User: The target is a CdiI immunity protein domain-containing protein.

Target sequence: MVRGFRGFPRRRDANVGEPRRSQAWRDLVDRVLVELNALDPYGLEPGAEDGAPWDEYELEAVPMVRELIVARGITGDRVDAIWTVWFGETLSGRTDPSRFEEFLARLNAMGPWPDERS

Starting nanobody sequence: EVQLVESGGGVVQPGRSLRLSCAASGFTLRYYFMHWVRQAPGKGLEWIGNIFGKGFLNYNPSLKSLVTISRDDSTNTLYLQMNSLRAEDTAIYYCARSRRFNLPPDYWGKGTLVTVSS

The predicted pose of the binder on its target:
């Protein structure tokens, strides 16, 4: 528990993906994970033999997918708001600007997106 | 099997420097946020800072000119360098692990006592 620590941000709840969502939803999360793993802004090497688990960035990917479906796209500001919840900094501030813009473009090219109902 | 063991505490004169160590076993330090936290006698916990992944360092702003956090991945050891020690730096110093910056630590060391005697 980090409440009461000076200078430490408060914990925020994040709604991670549920196991019974549609396959189309799961495929979209996995596609976003591929892009996050390619960026790998902290050098965690997700999926490598001596690296972090392949789905290390899933806490961040799920809300990005929710945004993509609901808003039919995602902005850099929304990516950064999601990132800041978990890491206390923006992804755009951590990433080379051209790499960040390419990442956004790849996310926004993933449509058509599944319906919200599943 | 996750263990965190702090060492390097003791009695030190004001104005001197001291380096604390935190030996970790059962996990790879680089894949977790590793925190230093201290508790002065009769006071609450004070967050000192953390380190994560490849070069992500964060410090309590009121302490950042006095401390340096580093990590040796080859020995899986976290360090806290403290300079210009004063009586108010007398505290039990803990290392702690969390999955994300804003999540509460899931494992804590038992602490190492630093006493700055005038």
């Amino acid at each position: 528990m980090v409440r009461g620590f000076r200078g430490f941000p408060r914990r925020r709840d994040a709604n991670v993906g549920e196991p019974r969502r549609s396959q189309a939803w799961r495929d979209l999360v996995d596609r976003v994970l591929v892009e996050l793993n390619a960026l790998d802004p902290y050098g965690l090497e997700p999926g490598a033999e001596d690296g972090a688990p392949w789905d290390e960035y899933e806490l961040e990917a799920v809300p990005m997918v929710r945004e993509l479906i609901v808003a039919r796209g995602i902005t850099g500001d929304r990516v950064d708001a999601i990132w800041t919840v978990w890491f206390g900094e923006t992804l755009s501030g951590r990433t080379d600007p051209s790499r960040f813009e390419e990442f956004l473009a790849r996310l926004n090219a993933m449509g058509p997106w599944p319906d919200e109902r599943s | 099997e996750v263990q965190l063991v702090e060492s390097g505490g003791g009695v030190v004169q004001p104005g001197r420097s001291l380096r604390l160590s935190c030996a970790a076993s059962g996990f790879t330090l680089r894949y977790y946020f590793m925190h230093w936290v201290r508790q002065a006698p009769g006071k609450g916990l004070e967050w000192i800072g953390n380190i994560f992944g490849k070069g992500f360092l964060n410090y309590n702003p009121s302490l950042k000119s006095l401390v340096t956090i580093s990590r040796d991945d080859s020995t899986n050891t976290l360090y806290l360098q403290m300079n210009s020690l004063r009586a108010e730096d007398t505290a039990i110093y803990y290392c702690a692990r969390s999955r994300r910056f804003n999540l509460p630590p899931d494992y804590w060391g038992k602490g190492t006592l630093v006493t700055v005697s005038s």

All structures and binding effects here are computed predictions, not experimental measurements.

What happens when the binder's Asn102 is swapped to Tyr?

Advisor: The predicted effect of Asn102 to Tyr is negative. This CDR3 asparagine hydrogen-bonds to the backbone of target Val85. Tyrosine gives up that bond and lies against target Pro9, Arg11 and Gly88, which apparently does not make up for the loss. The starting design remains the parent, the best design so far, on which each swap is made.

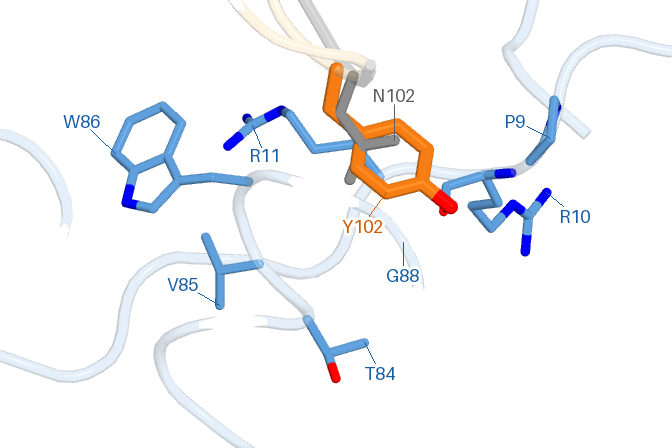
Binder Asn102 to Tyr, with the old side chain in gray, the new one in orange, and target residues including Pro9, Arg11, Val85 and Gly88 in blue. In every panel, a dashed line is a polar contact in that particular model; the text follows the consensus of the predictions, so the two can differ.

User: What about the binder's Arg100 to Tyr?

Advisor: This swap has a strongly negative predicted effect. Arg100, in CDR3, forms salt bridges with target Glu56 and Glu60, hydrogen-bonds to the Glu56 backbone, and rests against target Leu59, Trp86 and Phe87. The mutant cannot be placed reliably on the target, plausibly because a neutral ring cannot stand in for arginine's charged, hydrogen-bonding tip. Arg100 stays.

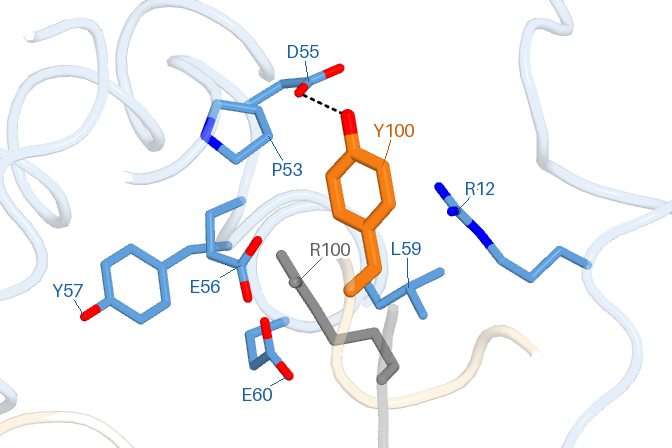
Binder Arg100 to Tyr, with target Asp55, Glu56, Tyr57, Leu59 and Glu60.

User: How does Phe56 to Lys fare in the binder's CDR2?

Advisor: The prediction is strongly negative, and the swap is dropped. The parent's phenylalanine sits against target Tyr42, Glu89 and Arg94, whereas lysine yields no dependable model of the complex. Lysine could in principle pair with target Glu89, but it offers less hydrophobic bulk and may bring a positive charge too near target Arg94.

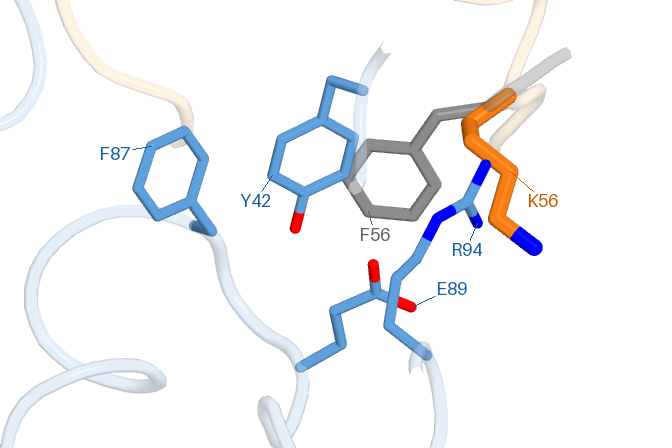
Binder Phe56 to Lys, laid onto the parent's pose, with target Tyr42, Phe87, Glu89 and Arg94.

User: And the binder's Leu103 to Asp?

Advisor: Here the predicted effect is negative. Leu103 in CDR3 leans on target Trp86, and aspartate only grazes that residue. A short, charged side chain is probably a poor partner for the broad, mostly nonpolar indole ring, so the parent keeps its leucine.

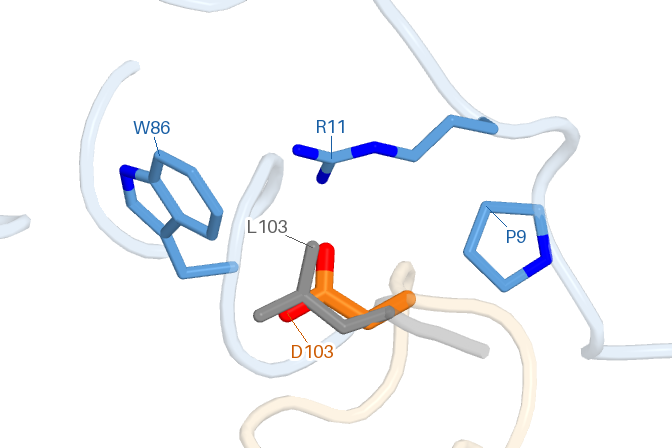
Binder Leu103 to Asp, with target Pro9, Arg11 and Trp86.

User: What does Asn102 to Ser do in the binder?

Advisor: Its predicted effect is neutral. Serine preserves the hydrogen bond to the backbone of target Val85, and the mutant adds contact with target Arg11 and a main-chain hydrogen bond to target Trp86, without a net gain. Set beside the tyrosine mutant, this suggests that a small polar residue able to keep the Val85 bond is enough. The parent retains Asn102.

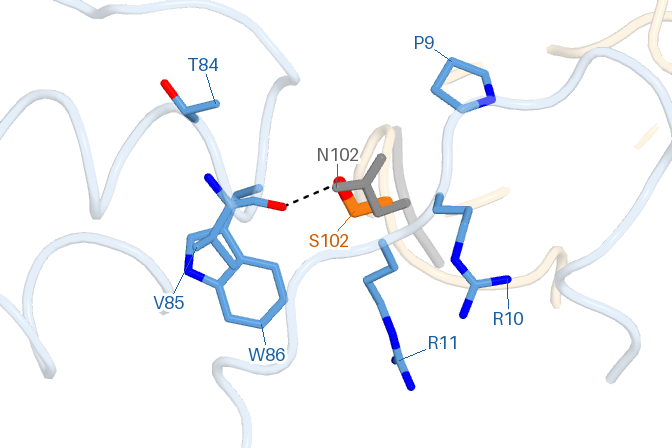
Binder Asn102 to Ser, with target Arg11, Val85 and Trp86.

User: What if the binder's Gly53 is swapped to Phe?

Advisor: A large negative effect is predicted, so glycine stays. This CDR2 residue lies just within reach of target Tyr42 and Leu44, and with phenylalanine no convincing bound arrangement emerges. There may be too little room for a ring, or the loop may need a backbone shape that glycine adopts more easily.

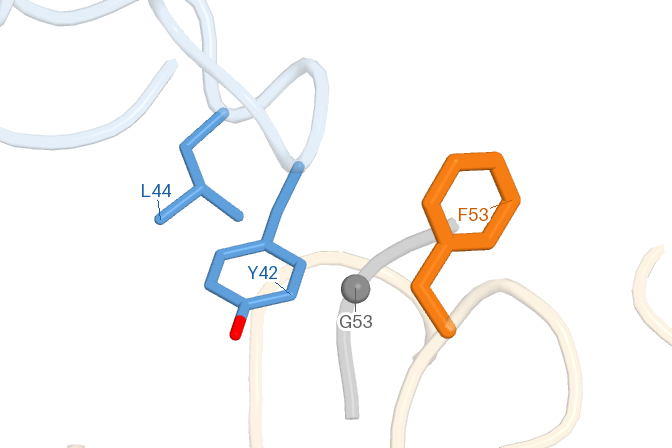
Binder Gly53 to Phe, with target Tyr42 and Leu44.

User: How about Pro104 to Tyr in the binder's CDR3?

Advisor: The predicted effect comes out negative. Proline only brushes target Val2, while tyrosine lies against target Val2 and Phe5. Binder Leu45 also gains a main-chain hydrogen bond with target Gly4, and binder Pro105 meets target Phe8. These added contacts do not explain the result. Proline may help hold the loop in shape, and it is retained.

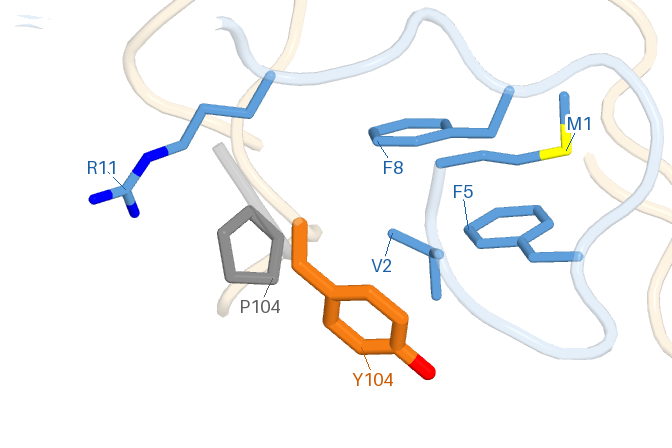
Binder Pro104 to Tyr, with target Met1, Val2, Phe5, Phe8 and Arg11.

User: What comes of the binder's Phe56 to Leu?

Advisor: The predicted effect is positive, and this mutant becomes the parent. Leucine keeps the contacts with target Tyr42 and Glu89 but no longer rests on target Arg94, which now hydrogen-bonds to the backbone of binder Gly55. Binder Lys54 also settles against target Tyr42. A smaller hydrophobic side chain may let CDR2 fit more closely, without the charge that lysine brings to position 56.

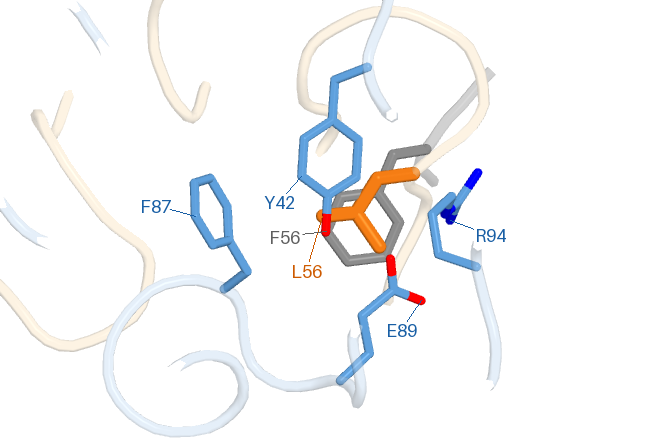
Binder Phe56 to Leu, with target Tyr42, Phe87, Glu89 and Arg94.

User: On that parent, what does Phe101 to Ile do?

Advisor: It has a positive predicted effect and is carried forward with Leu56. In CDR3, phenylalanine touches target Pro9, Phe87 and Gly88. Isoleucine instead nestles against target Trp86 and Phe87, keeping the main-chain hydrogen bond to Trp86. The compact, branched side chain may suit this aromatic pair better. The gain comes even though binder framework residues Leu45 and Glu46 lose their contacts with target Arg6, including a salt bridge.

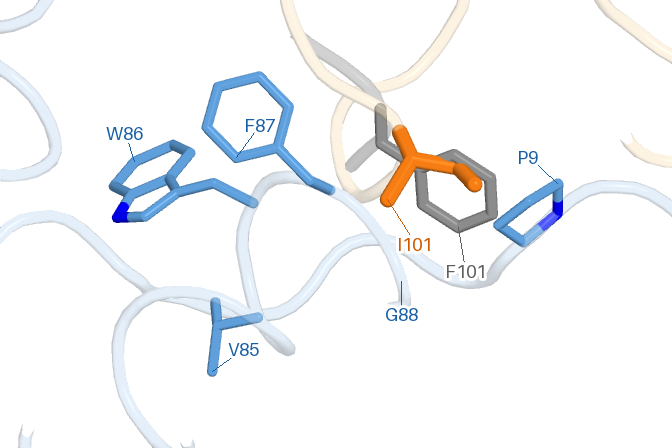
Binder Phe101 to Ile, with target Pro9, Trp86, Phe87 and Gly88.

User: What is the effect of the binder's Arg100 to Lys?

Advisor: It is predicted to be strongly negative. Yet lysine keeps the salt bridges to target Glu56 and Glu60, the bond to the Glu56 backbone, and the contacts with target Trp86 and Phe87. It even touches target Leu59, which binder Arg99 lets go of. The contacts do not account for so large a drop. Arginine's flat guanidinium group may offer better hydrogen-bond geometry, and the parent keeps it.

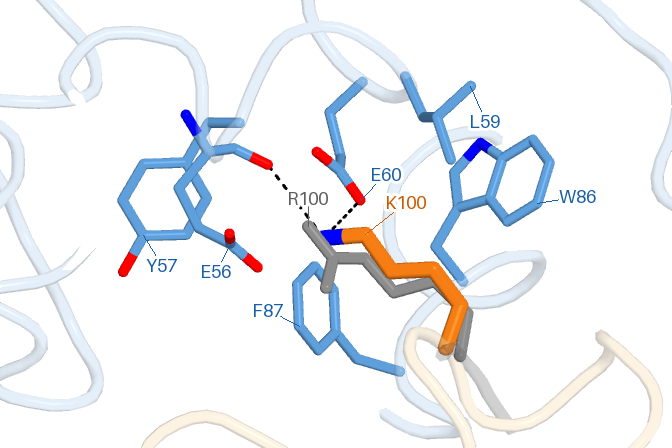
Binder Arg100 to Lys, with target Glu56, Leu59, Glu60, Trp86 and Phe87.

User: And Phe33 to His in the binder's CDR1?

Advisor: For this mutant the predicted effect is strongly negative, leaving the parent unchanged. Binder Phe33 lies against target Phe87, and the histidine mutant has no trustworthy placement. Histidine is also aromatic but smaller and more polar, so the contact probably depends on a hydrophobic ring.

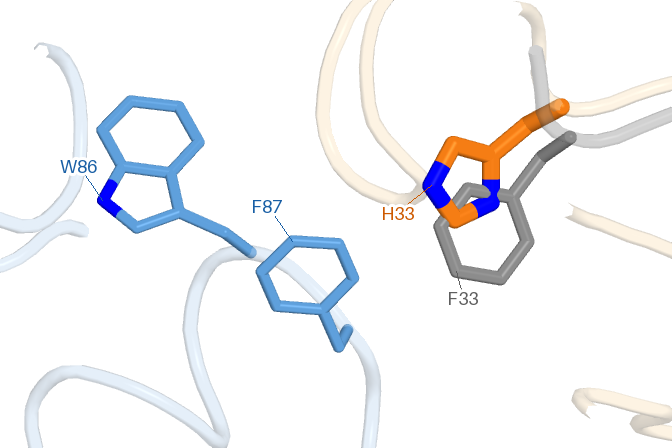
Binder Phe33 to His, with target Trp86 and Phe87.

User: How does the binder's Tyr31 to Leu turn out?

Advisor: The prediction is positive, and Leu31 joins Leu56 and Ile101 in the parent. The CDR1 tyrosine hydrogen-bonds to the backbone of target Asp50, Gly51 and Ala52 and rests on the latter two. Leucine gives up those bonds, keeps the contact with Gly51 and Ala52, and adds target Leu44. Nonpolar packing may suit this target loop better, though the binder also shifts position, so the benefit need not be purely local.

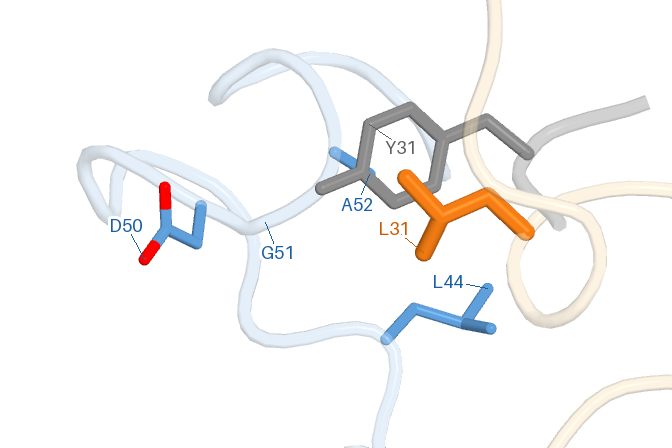
Binder Tyr31 to Leu, with target Leu44, Asp50, Gly51 and Ala52.

User: What about Lys54 to Arg in the binder's CDR2?

Advisor: Essentially no change is predicted, so Lys54 stays. Both residues make a main-chain hydrogen bond with target Tyr42. Arginine trades lysine's packing against that tyrosine for a hydrogen bond to the backbone of target Gly43 and a salt bridge with target Glu45. The gains and the loss seem to cancel.

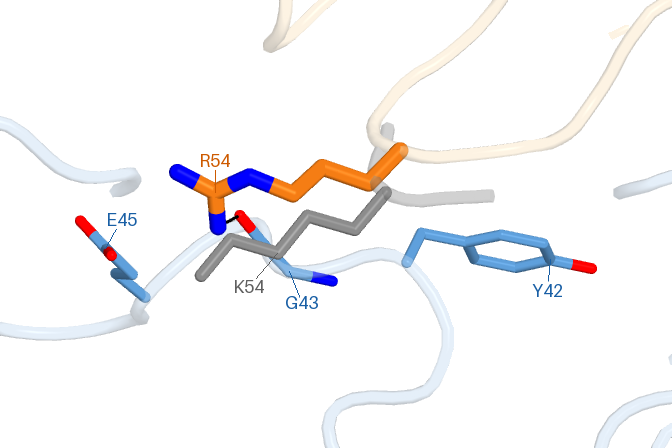
Binder Lys54 to Arg, with target Tyr42, Gly43 and Glu45.

User: What happens with the binder's Gly53 to Leu?

Advisor: The predicted effect is negative and large, and the swap is discarded. Leucine presses on target Tyr42, which glycine only skims, and the binder moves. Binder Lys54 loses its main-chain bond to target Tyr42, binder Phe52 leaves target Leu44, and binder Arg30 loses its salt bridge with target Glu45. New contacts from binder Leu45 to target Val2 and binder Arg100 to target Leu59 do not compensate. As with phenylalanine, the added bulk seems hard to accommodate.

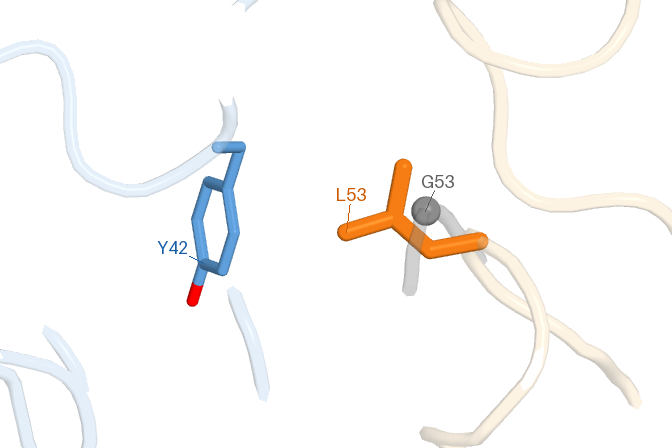
Binder Gly53 to Leu, with the parent laid onto the new pose beside target Tyr42.

User: And Pro105 to Val in the binder's CDR3?

Advisor: This swap is neutral in the predictions. Proline touches target Phe5, whereas valine makes no lasting contact with the target, and the binder sits somewhat differently. That suggests the proline's contact contributes little, or that the shift offsets its loss. Pro105 remains in the parent.

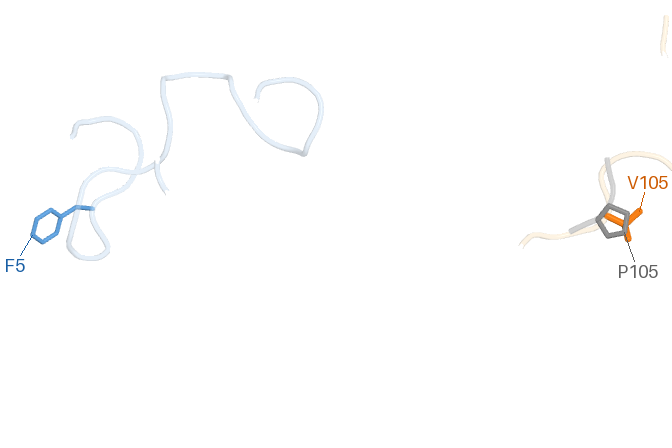
Binder Pro105 to Val, with target Phe5.

User: What does the binder's Asn50 to Tyr do?

Advisor: The predicted effect is again neutral. Asn50 in CDR2 has no consistent partner on the target, and tyrosine, with the binder repositioned, only just reaches target Phe87 and Gly88. Such a glancing contact is probably too slight to matter, and the swap is not kept.

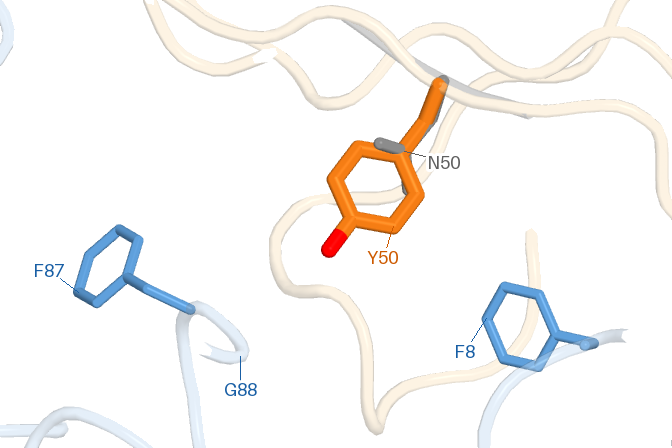
Binder Asn50 to Tyr, with the parent laid onto the new pose near target Phe8, Phe87 and Gly88.

User: How does Arg100 to Ile fare in the binder?

Advisor: A strongly negative effect is predicted, and arginine stays. The mutant finds no reliable position on the target. Isoleucine might supply nonpolar surface for target Trp86 and Phe87, but it lacks the reach, charge and hydrogen-bond donors with which arginine engages target Glu56 and Glu60, a likely reason for the drop.

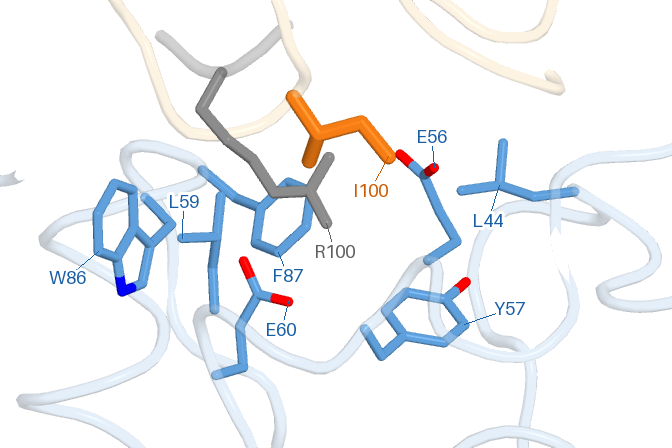
Binder Arg100 to Ile, laid onto the parent's pose, with target Glu56, Glu60, Trp86 and Phe87.

User: What about Arg100 to Lys now that the parent carries Leu31?

Advisor: The predicted effect is strongly negative on this parent too, and the swap is rejected. This time there is no dependable complex to compare with arginine's contacts. With tyrosine, isoleucine and lysine all faring poorly, the site appears to need arginine's particular length and shape as well as a positive charge.

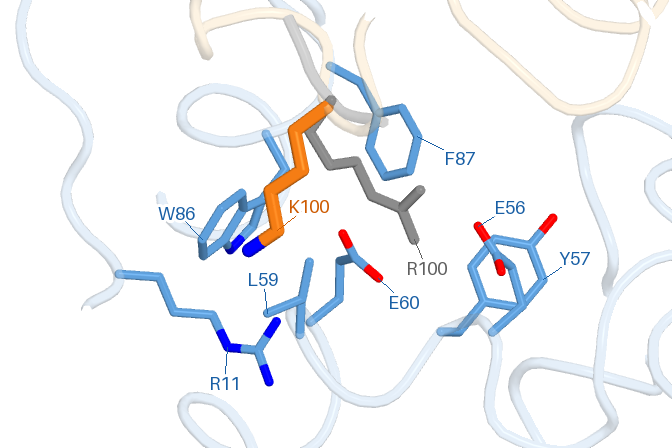
Binder Arg100 to Lys, laid onto the parent's pose, with target Arg11, Glu56, Glu60, Trp86 and Phe87.

User: What comes of the binder's Gly53 to Ile?

Advisor: Its predicted effect is negative, so glycine is kept. Isoleucine makes fuller contact with target Tyr42 and the binder shifts, bringing its His35 and Trp47 against target Phe8. However, binder Lys54 loses its main-chain bond to target Tyr42, binder Leu56 parts from that tyrosine, and binder Gly55 loses its bond to target Arg94. The penalty is milder than with phenylalanine or leucine, but a bulky side chain again seems to unseat CDR2.

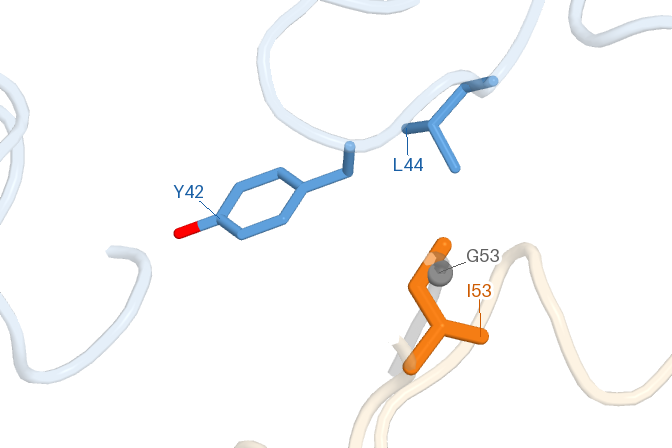
Binder Gly53 to Ile, with target Tyr42 and Leu44.

User: Which design is best overall, and what does this target want from a binder?

Advisor: The best design combines Tyr31 to Leu, Phe56 to Leu and Phe101 to Ile. Relative to the starting nanobody, their joint predicted effect is strongly positive.

Final sequence: EVQLVESGGGVVQPGRSLRLSCAASGFTLRLYFMHWVRQAPGKGLEWIGNIFGKGLLNYNPSLKSLVTISRDDSTNTLYLQMNSLRAEDTAIYYCARSRRINLPPDYWGKGTLVTVSS

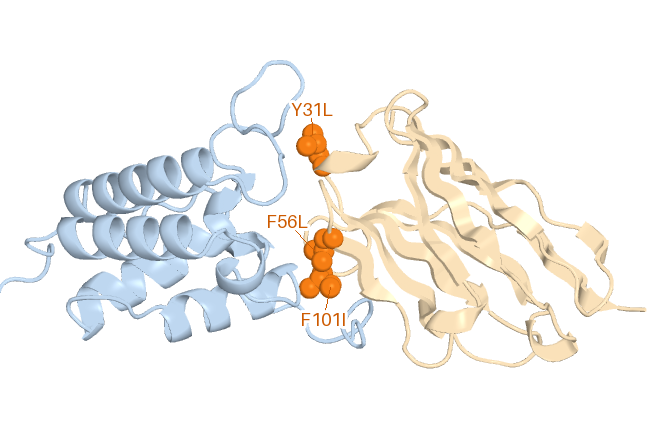
The whole final complex, with the target in pale blue, the binder in pale orange, and the side chains that differ from the start as orange spheres.

The predictions favor arginine at binder position 100, bridging target Glu56 and Glu60 while lying against target Trp86 and Phe87. Around that aromatic pair they favor hydrophobic binder side chains: Phe33, Leu103, and isoleucine over phenylalanine at 101. Binder position 102 suits a small polar residue, asparagine or serine, that can bond to the backbone of target Val85.

Along the target loop carrying Tyr42 and Leu44, the predictions prefer leucine to the original aromatic residues at binder positions 31 and 56. They also favor glycine at binder position 53, which appears to let the CDR2 backbone hydrogen-bond to target Tyr42 and Arg94. Binder positions 50, 54 and 105 each tolerate the one swap tried, without benefit.

The changes to avoid in the binder are replacing Arg100, even with lysine, adding bulk at 53, putting polar or charged residues at 33, 56 or 103, and placing tyrosine at 102 or 104. Extra contacts alone do not ensure better predicted binding. The gains here come from compact hydrophobic side chains at positions that already meet the target.